How does a nanobody grip a helical surface where greasy methionine, leucine and tyrosine side chains lie among charged ones? It has to cover the nonpolar patches while leaving the polar groups with partners or water. Our target is a T6SS transcription factor RovC-like DNA binding domain-containing protein from Alphaproteobacteria.

Target sequence: MGQAIQAFLDKPPPGDTLTSYDREHMKLYMRLLDAERDGADWREAVRVLFGLDPDRDPVQCRSIHDAHLARAHWMTEQGYRDLVRESQRKG

Starting nanobody: EVQLVESGGGTVQPGGSLRLSCEVSGTSFTILLVGWDRQAPGKQRELVATITFGGGTNYADSVKGRFAISRDKDKNTVYLEMNNLKPEDTAVYYCDVVYTYDDSNDLHVSWGQGTQVTVSS

Predicted complex (target, then binder):
């Protein structure tokens, strides 16, 4: 069973708090971070993770990749705290 | 349901080492992110370290170079190796796990009750 490419925005909604977009795209964020750690080329990451063709529109593809990667870093540095805190109130 | 068992806390002298463990159990789940945070008396809870499913790590500046987070994929266990401990590291340490079930994008979080680390000088 393969993973479906989830719909995405050109960039995650901005802000210093966790959004519903962030929750829905957590898998994407974590895979972007793993790809970066593994030294993967951004073109391959965008092809595999977003299903885009970076040869067709490299500027937009790079922009989409970089915006999501930046948000992924924010998630592990700051957004993670909001995610945990919210779940503790529900539990 | 995913459950966590934290262990490894205790009392140590300055410069000592401890290894915290967070054992995650359950069925049909995938861990996306694990974090350790801590809270000292009278202080706010602060993030210490995170590790992704693929092994990517992030650390708070205050522990960088002294603490190491790692994961044992075979046992679904996450460790925090704490070296060169200082009195200011004294706190209750919490493990939090963000995960999904197979074929779902729904996020779930489980957390521990905390484990006390005391560095006495």

All structures and binding effects here are computed, not measured. Numbering runs sequentially along each chain, without an antibody scheme. Each variant is made from, and compared with, the template: the best design so far.

## Phe53Met

The binder's Phe53, in CDR2, only grazes target Asp34. Does Phe53Met impair binding? No; predicted binding is left intact. Methionine rests against target Met30, apparently adding little, so the template stays.

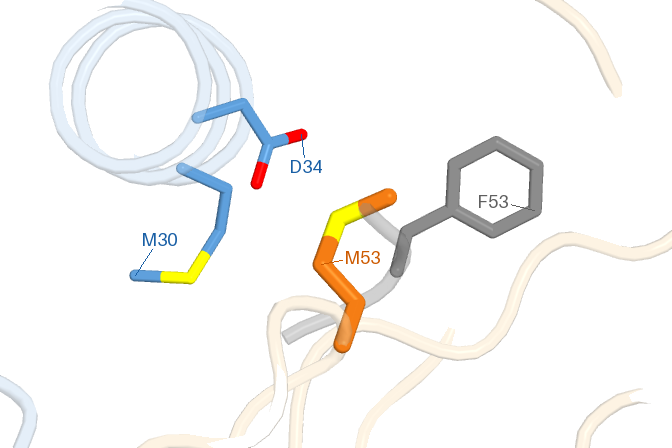
Phe53Met beside target Met30 and Asp34, with the old side chain gray, the new one orange and target residues blue. Each close-up shows one of several predicted models, with close polar atoms joined by dashes; the text counts only contacts that most of the models share.

## Leu107Met

In CDR3, Leu107 lies against target Arg23, Met26 and Leu83. Is Leu107Met harmful or helpful to the complex? Neither; it is predicted to be roughly neutral. Methionine keeps the same neighbours, suggesting that either nonpolar chain serves. Leucine stays.

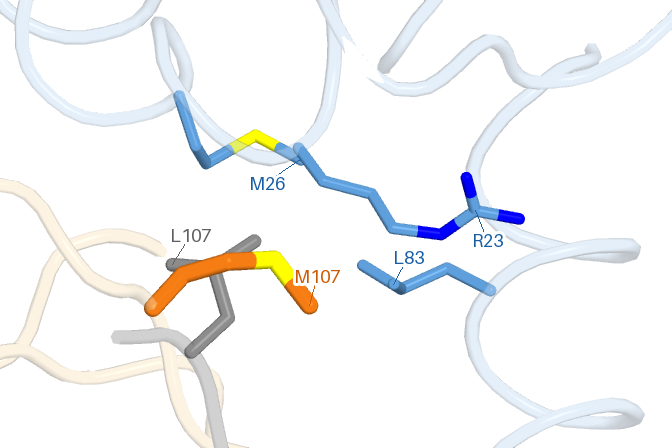
Leu107Met with target Arg23, Met26 and Leu83.

## Gly54Pro

Gly54 in CDR2 makes a backbone hydrogen bond to target Asp34. Is binding worse or better with Gly54Pro? Neither, by prediction, and glycine stays. Proline touches target Met30, Leu33 and Asp34 but has no backbone NH to donate, so new packing may offset the lost bond.

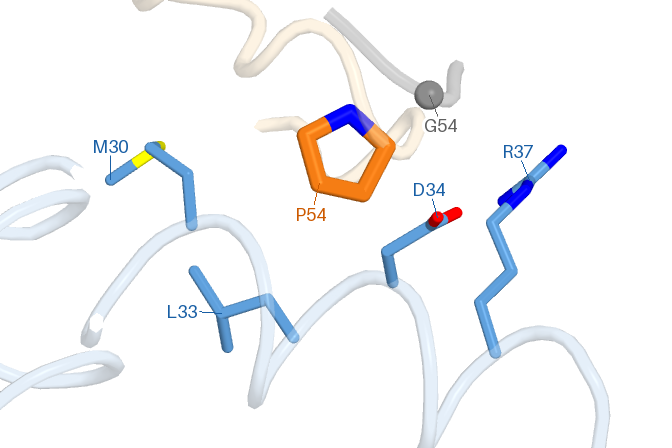
Gly54Pro with target Met30, Leu33, Asp34 and Arg37.

## Thr52Val

CDR2's Thr52 touches target Met30 and hydrogen-bonds to Asp34. Does Thr52Val impair binding? No; modelled binding holds level, and threonine stays. Lacking a hydroxyl, valine loses the bond, but it keeps target Met30 and reaches Thr76, which may compensate.

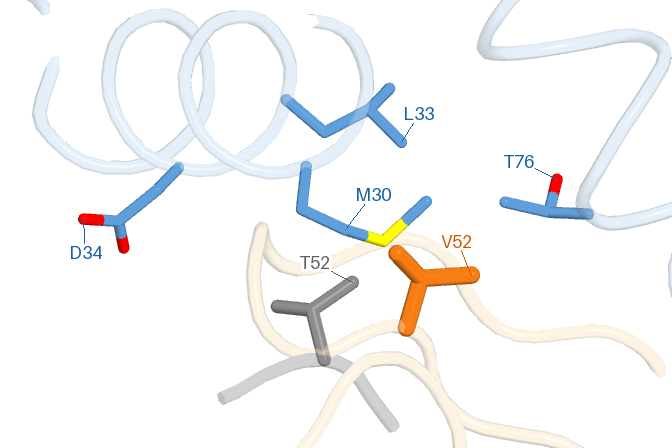
Thr52Val with target Met30, Leu33, Asp34 and Thr76.

## Gly56Arg

Gly56 in CDR2 just brushes target Arg37. Is Gly56Arg harmful or helpful? Neither, in the calculation, so it is not kept. Arginine meets target Leu33 and hydrogen-bonds to His73; restraining a long, positive chain near target Arg37 may cancel the benefit.

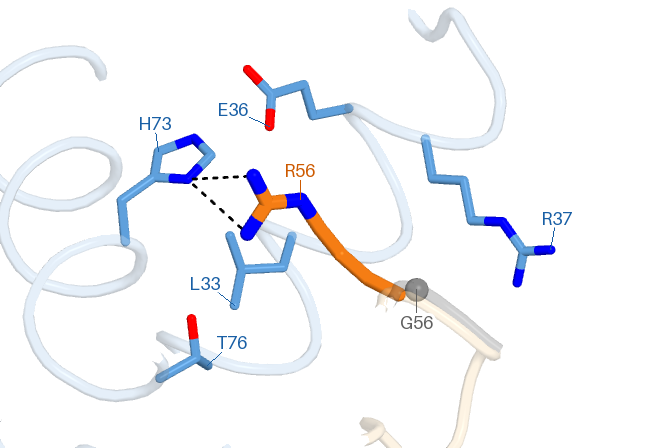
Gly56Arg with target Leu33, Glu36, Arg37, His73 and Thr76.

## Val98Ala

CDR3's Val98 sits against target Tyr80 and Leu83. Is binding worse or better with Val98Ala? It is predicted to be better, and this variant becomes the template.

Alanine itself hardly reaches the target. Elsewhere, though, binder Leu33 meets target Met26, and binder Arg45 and Asn58 gain hydrogen bonds to target Arg85 and Thr76 respectively, while binder Gly35 loses its bond to Tyr80. A smaller side chain probably lets the surfaces settle together differently.

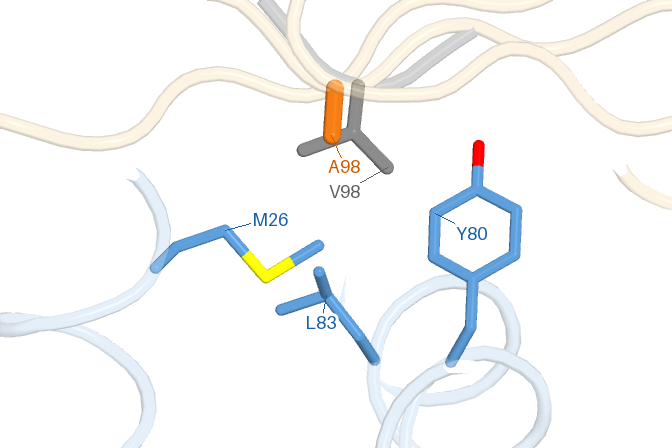
Val98Ala with target Met26, Tyr80 and Leu83.

## Val97Ile

Next door in CDR3, Val97 scarcely contacts target Tyr80. Does Val97Ile impair binding? No; computed binding is about the same. Isoleucine's backbone hydrogen-bonds to Tyr80, and binder Ala98 settles against that residue, but the template stands.

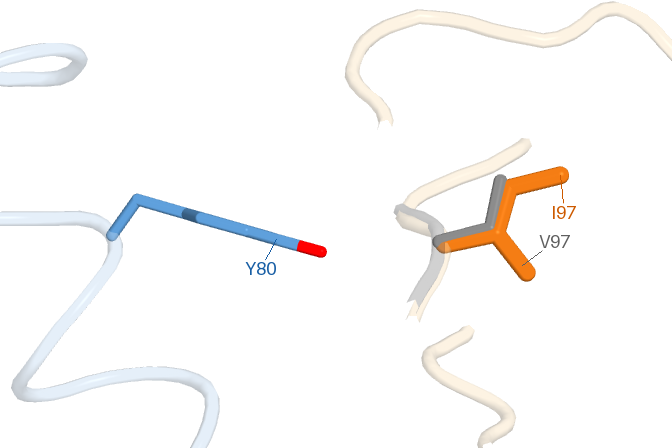
Val97Ile with target Tyr80.

## Leu32Tyr

Leu32 in CDR1 leans on target Met26 and Lys27. Is Leu32Tyr harmful or helpful? Harmful, by prediction, so leucine stays. Tyrosine keeps Lys27 but trades Met26 for target Met30, and binder Leu33 also loses Met26. The bulky ring may displace the loop.

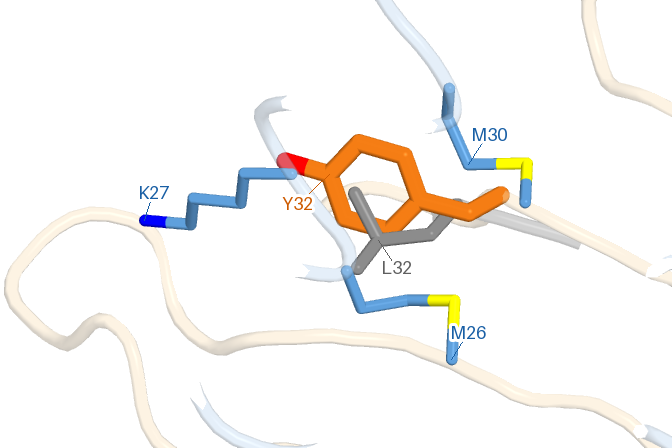
Leu32Tyr with target Met26, Lys27 and Met30.

## Leu32Asn

Take the same leucine, against target Met26 and Lys27. Is binding worse or better with Leu32Asn? Predicted binding is worse, and the mutation is dropped. Asparagine retains only Met26, which binder Leu33 again loses. Together, these variants suggest that both leucine's shape and its nonpolar character matter.

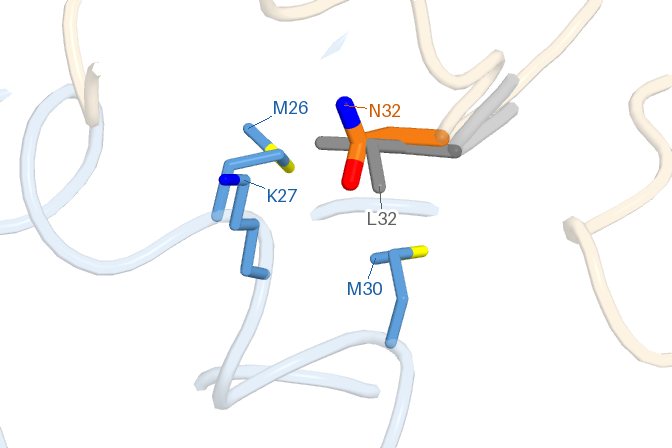
Leu32Asn with target Met26, Lys27 and Met30.

## Asp96Glu

CDR3's Asp96 touches target Tyr80 and Val84, hydrogen-bonding to Tyr80 through both backbone and side chain. Does Asp96Glu impair binding? Yes, modelled binding is impaired, so aspartate stays. Glutamate keeps the backbone bond and Val84 contact but loses the side-chain bond. The charge is identical, so the extra methylene probably misplaces the carboxylate.

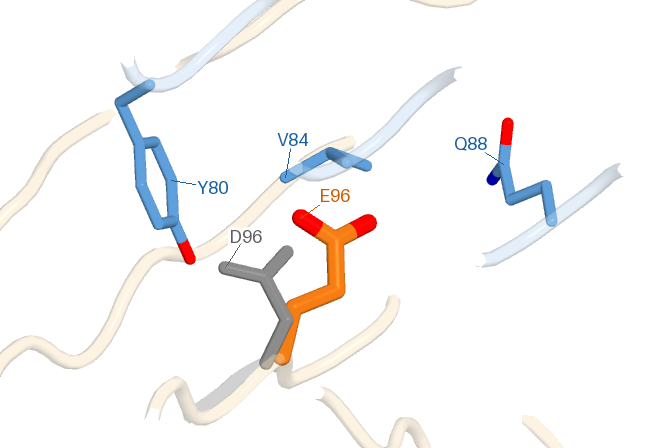
Asp96Glu with target Tyr80, Val84 and Gln88.

## Val97Thr

Return to binder Val97, at the fringe of target Tyr80. Is Val97Thr harmful or helpful? Helpful, by prediction, and it joins Val98Ala in the template. Threonine's backbone hydrogen-bonds to Tyr80, and binder Ala98 closes against that residue. Yet isoleucine gains these same contacts without benefit, so they do not explain the difference.

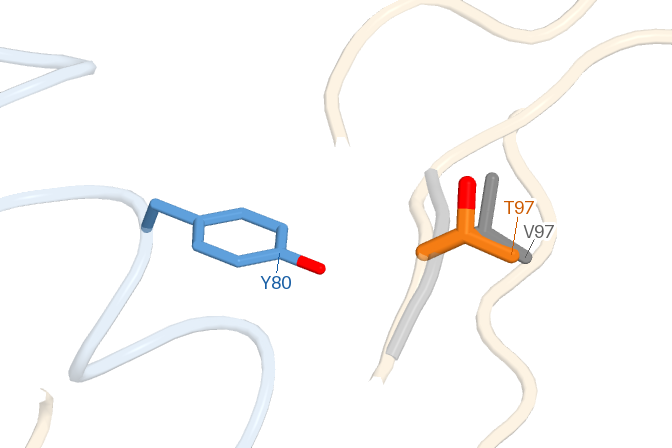
Val97Thr with target Tyr80.

## Leu33Ala

The binder's Leu33, in CDR1, spans target Met26, Met30, Thr76 and Tyr80. Is binding worse or better with Leu33Ala? Far worse, in the prediction, and leucine stays. Alanine reaches only Tyr80, and binder Thr97 loses its bond there. The truncation probably leaves a hydrophobic gap that new contacts elsewhere cannot make up for.

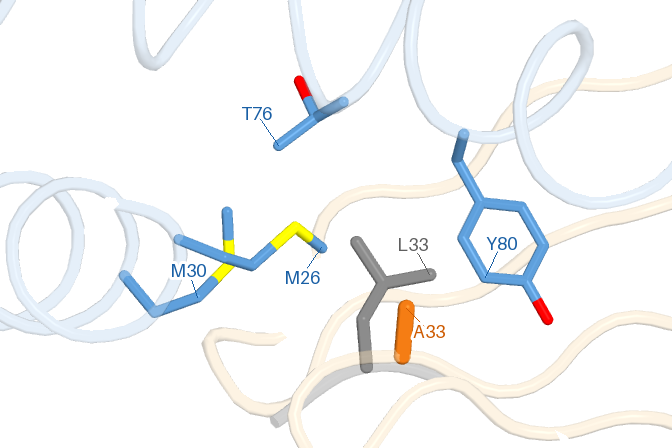
Leu33Ala with target Met26, Met30, Thr76 and Tyr80.

## Asp96Tyr

Binder Asp96 still hydrogen-bonds to target Tyr80 and touches Val84. Does Asp96Tyr impair binding? Yes, predicted binding is severely impaired, and the template stands. The modelled complex is too uncertain to read contacts from. Crowding is a plausible cause, given that even glutamate fits poorly.

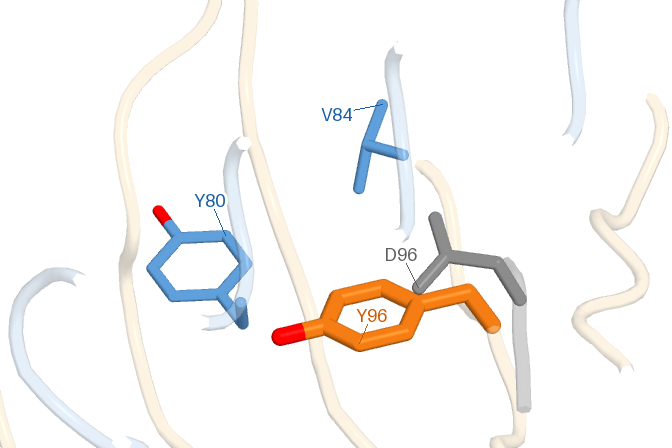
Asp96Tyr with target Tyr80 and Val84.

## Gly56Ala

Back in CDR2, Gly56 only skims target Arg37. Is Gly56Ala harmful or helpful? It is predicted to help greatly, and enters the template. Alanine nestles against target Leu33 and Arg37, and binder Thr52 now touches that leucine too. Arginine also reaches it, on an earlier template, without benefit; perhaps a methyl group fills the space without the costs of charge and flexibility.

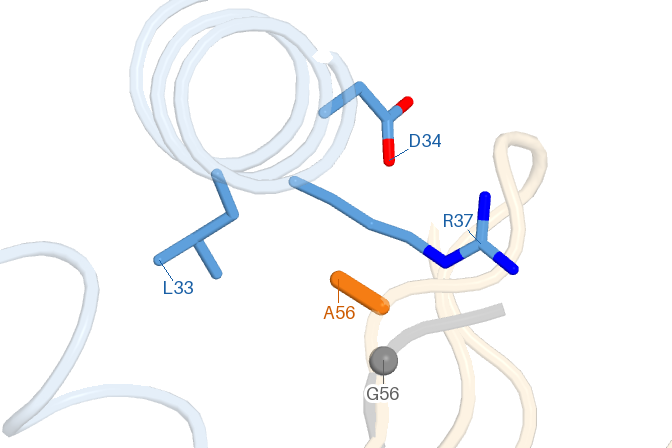
Gly56Ala with target Leu33, Asp34 and Arg37.

## Gly55Tyr

CDR2's Gly55 hydrogen-bonds through its backbone to target Arg37. Is binding worse or better with Gly55Tyr? Neither; computed binding is about unchanged, and glycine stays. Tyrosine keeps the bond and lies against Arg37, while binder Thr52 loses target Leu33, possibly an even trade.

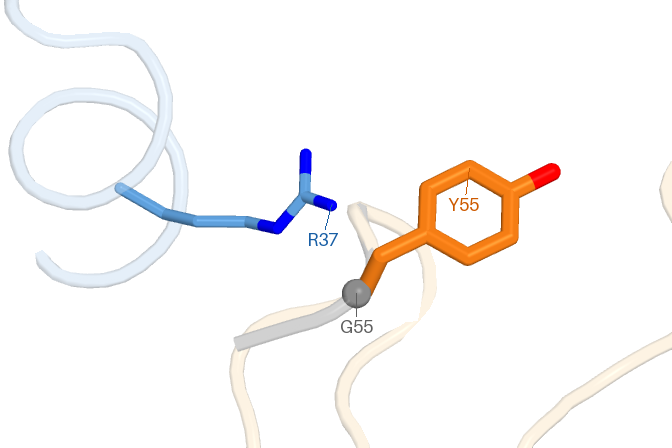
Gly55Tyr with target Arg37.

## Gly54Gln

The backbone of binder Gly54 now bonds to target Asp34 and Arg37. Does Gly54Gln impair binding? No; predicted binding is left intact, and the template stays. Glutamine keeps the Arg37 bond and touches Asp34 without bonding. As with proline, packing may replace what is lost.

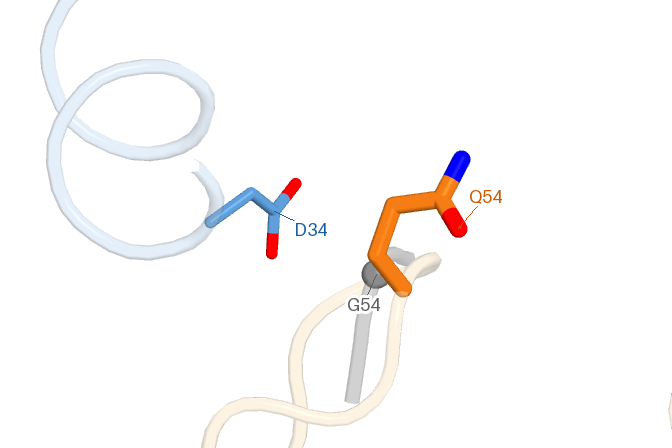
Gly54Gln with target Asp34.

## What does this target want?

The best design carries Gly56Ala/Val97Thr/Val98Ala. Its interface is confidently modelled, and it is predicted to bind far better than the start.

Final sequence: EVQLVESGGGTVQPGGSLRLSCEVSGTSFTILLVGWDRQAPGKQRELVATITFGGATNYADSVKGRFAISRDKDKNTVYLEMNNLKPEDTAVYYCDTAYTYDDSNDLHVSWGQGTQVTVSS

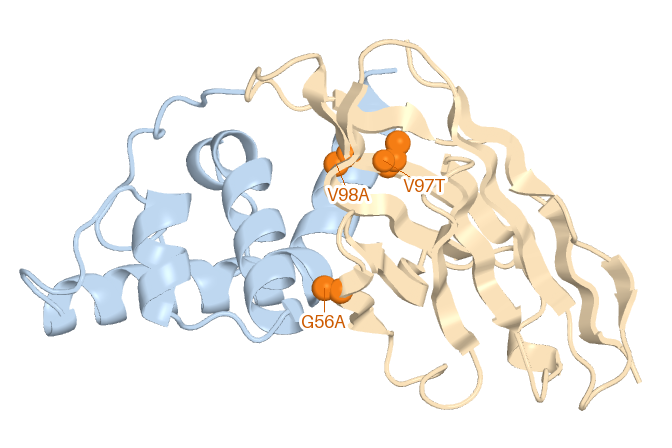
The final complex, with the target pale blue, the binder pale orange and the Gly56Ala/Val97Thr/Val98Ala side chains as orange spheres.

The predictions favor a binder that surrounds target Tyr80, with a short carboxylate at binder position 96, backbone hydrogen bonds from 96 to 98, threonine at 97 and a small alanine at 98. They favor leucines at binder positions 32 and 33 over the patch around target Met26 and Met30, and a compact alanine at 56 against target Leu33 and Arg37. Binder Leu47, Val109 and Trp111 extend the nonpolar contact, though no variant tests them.

Binder positions 52 to 55 and 107 tolerate the mutations tried, without gain. What the predictions disfavor is shrinking binder Leu33, putting a bulky or polar residue at 32, or enlarging Asp96. On this surface, fit appears to matter more than added bulk.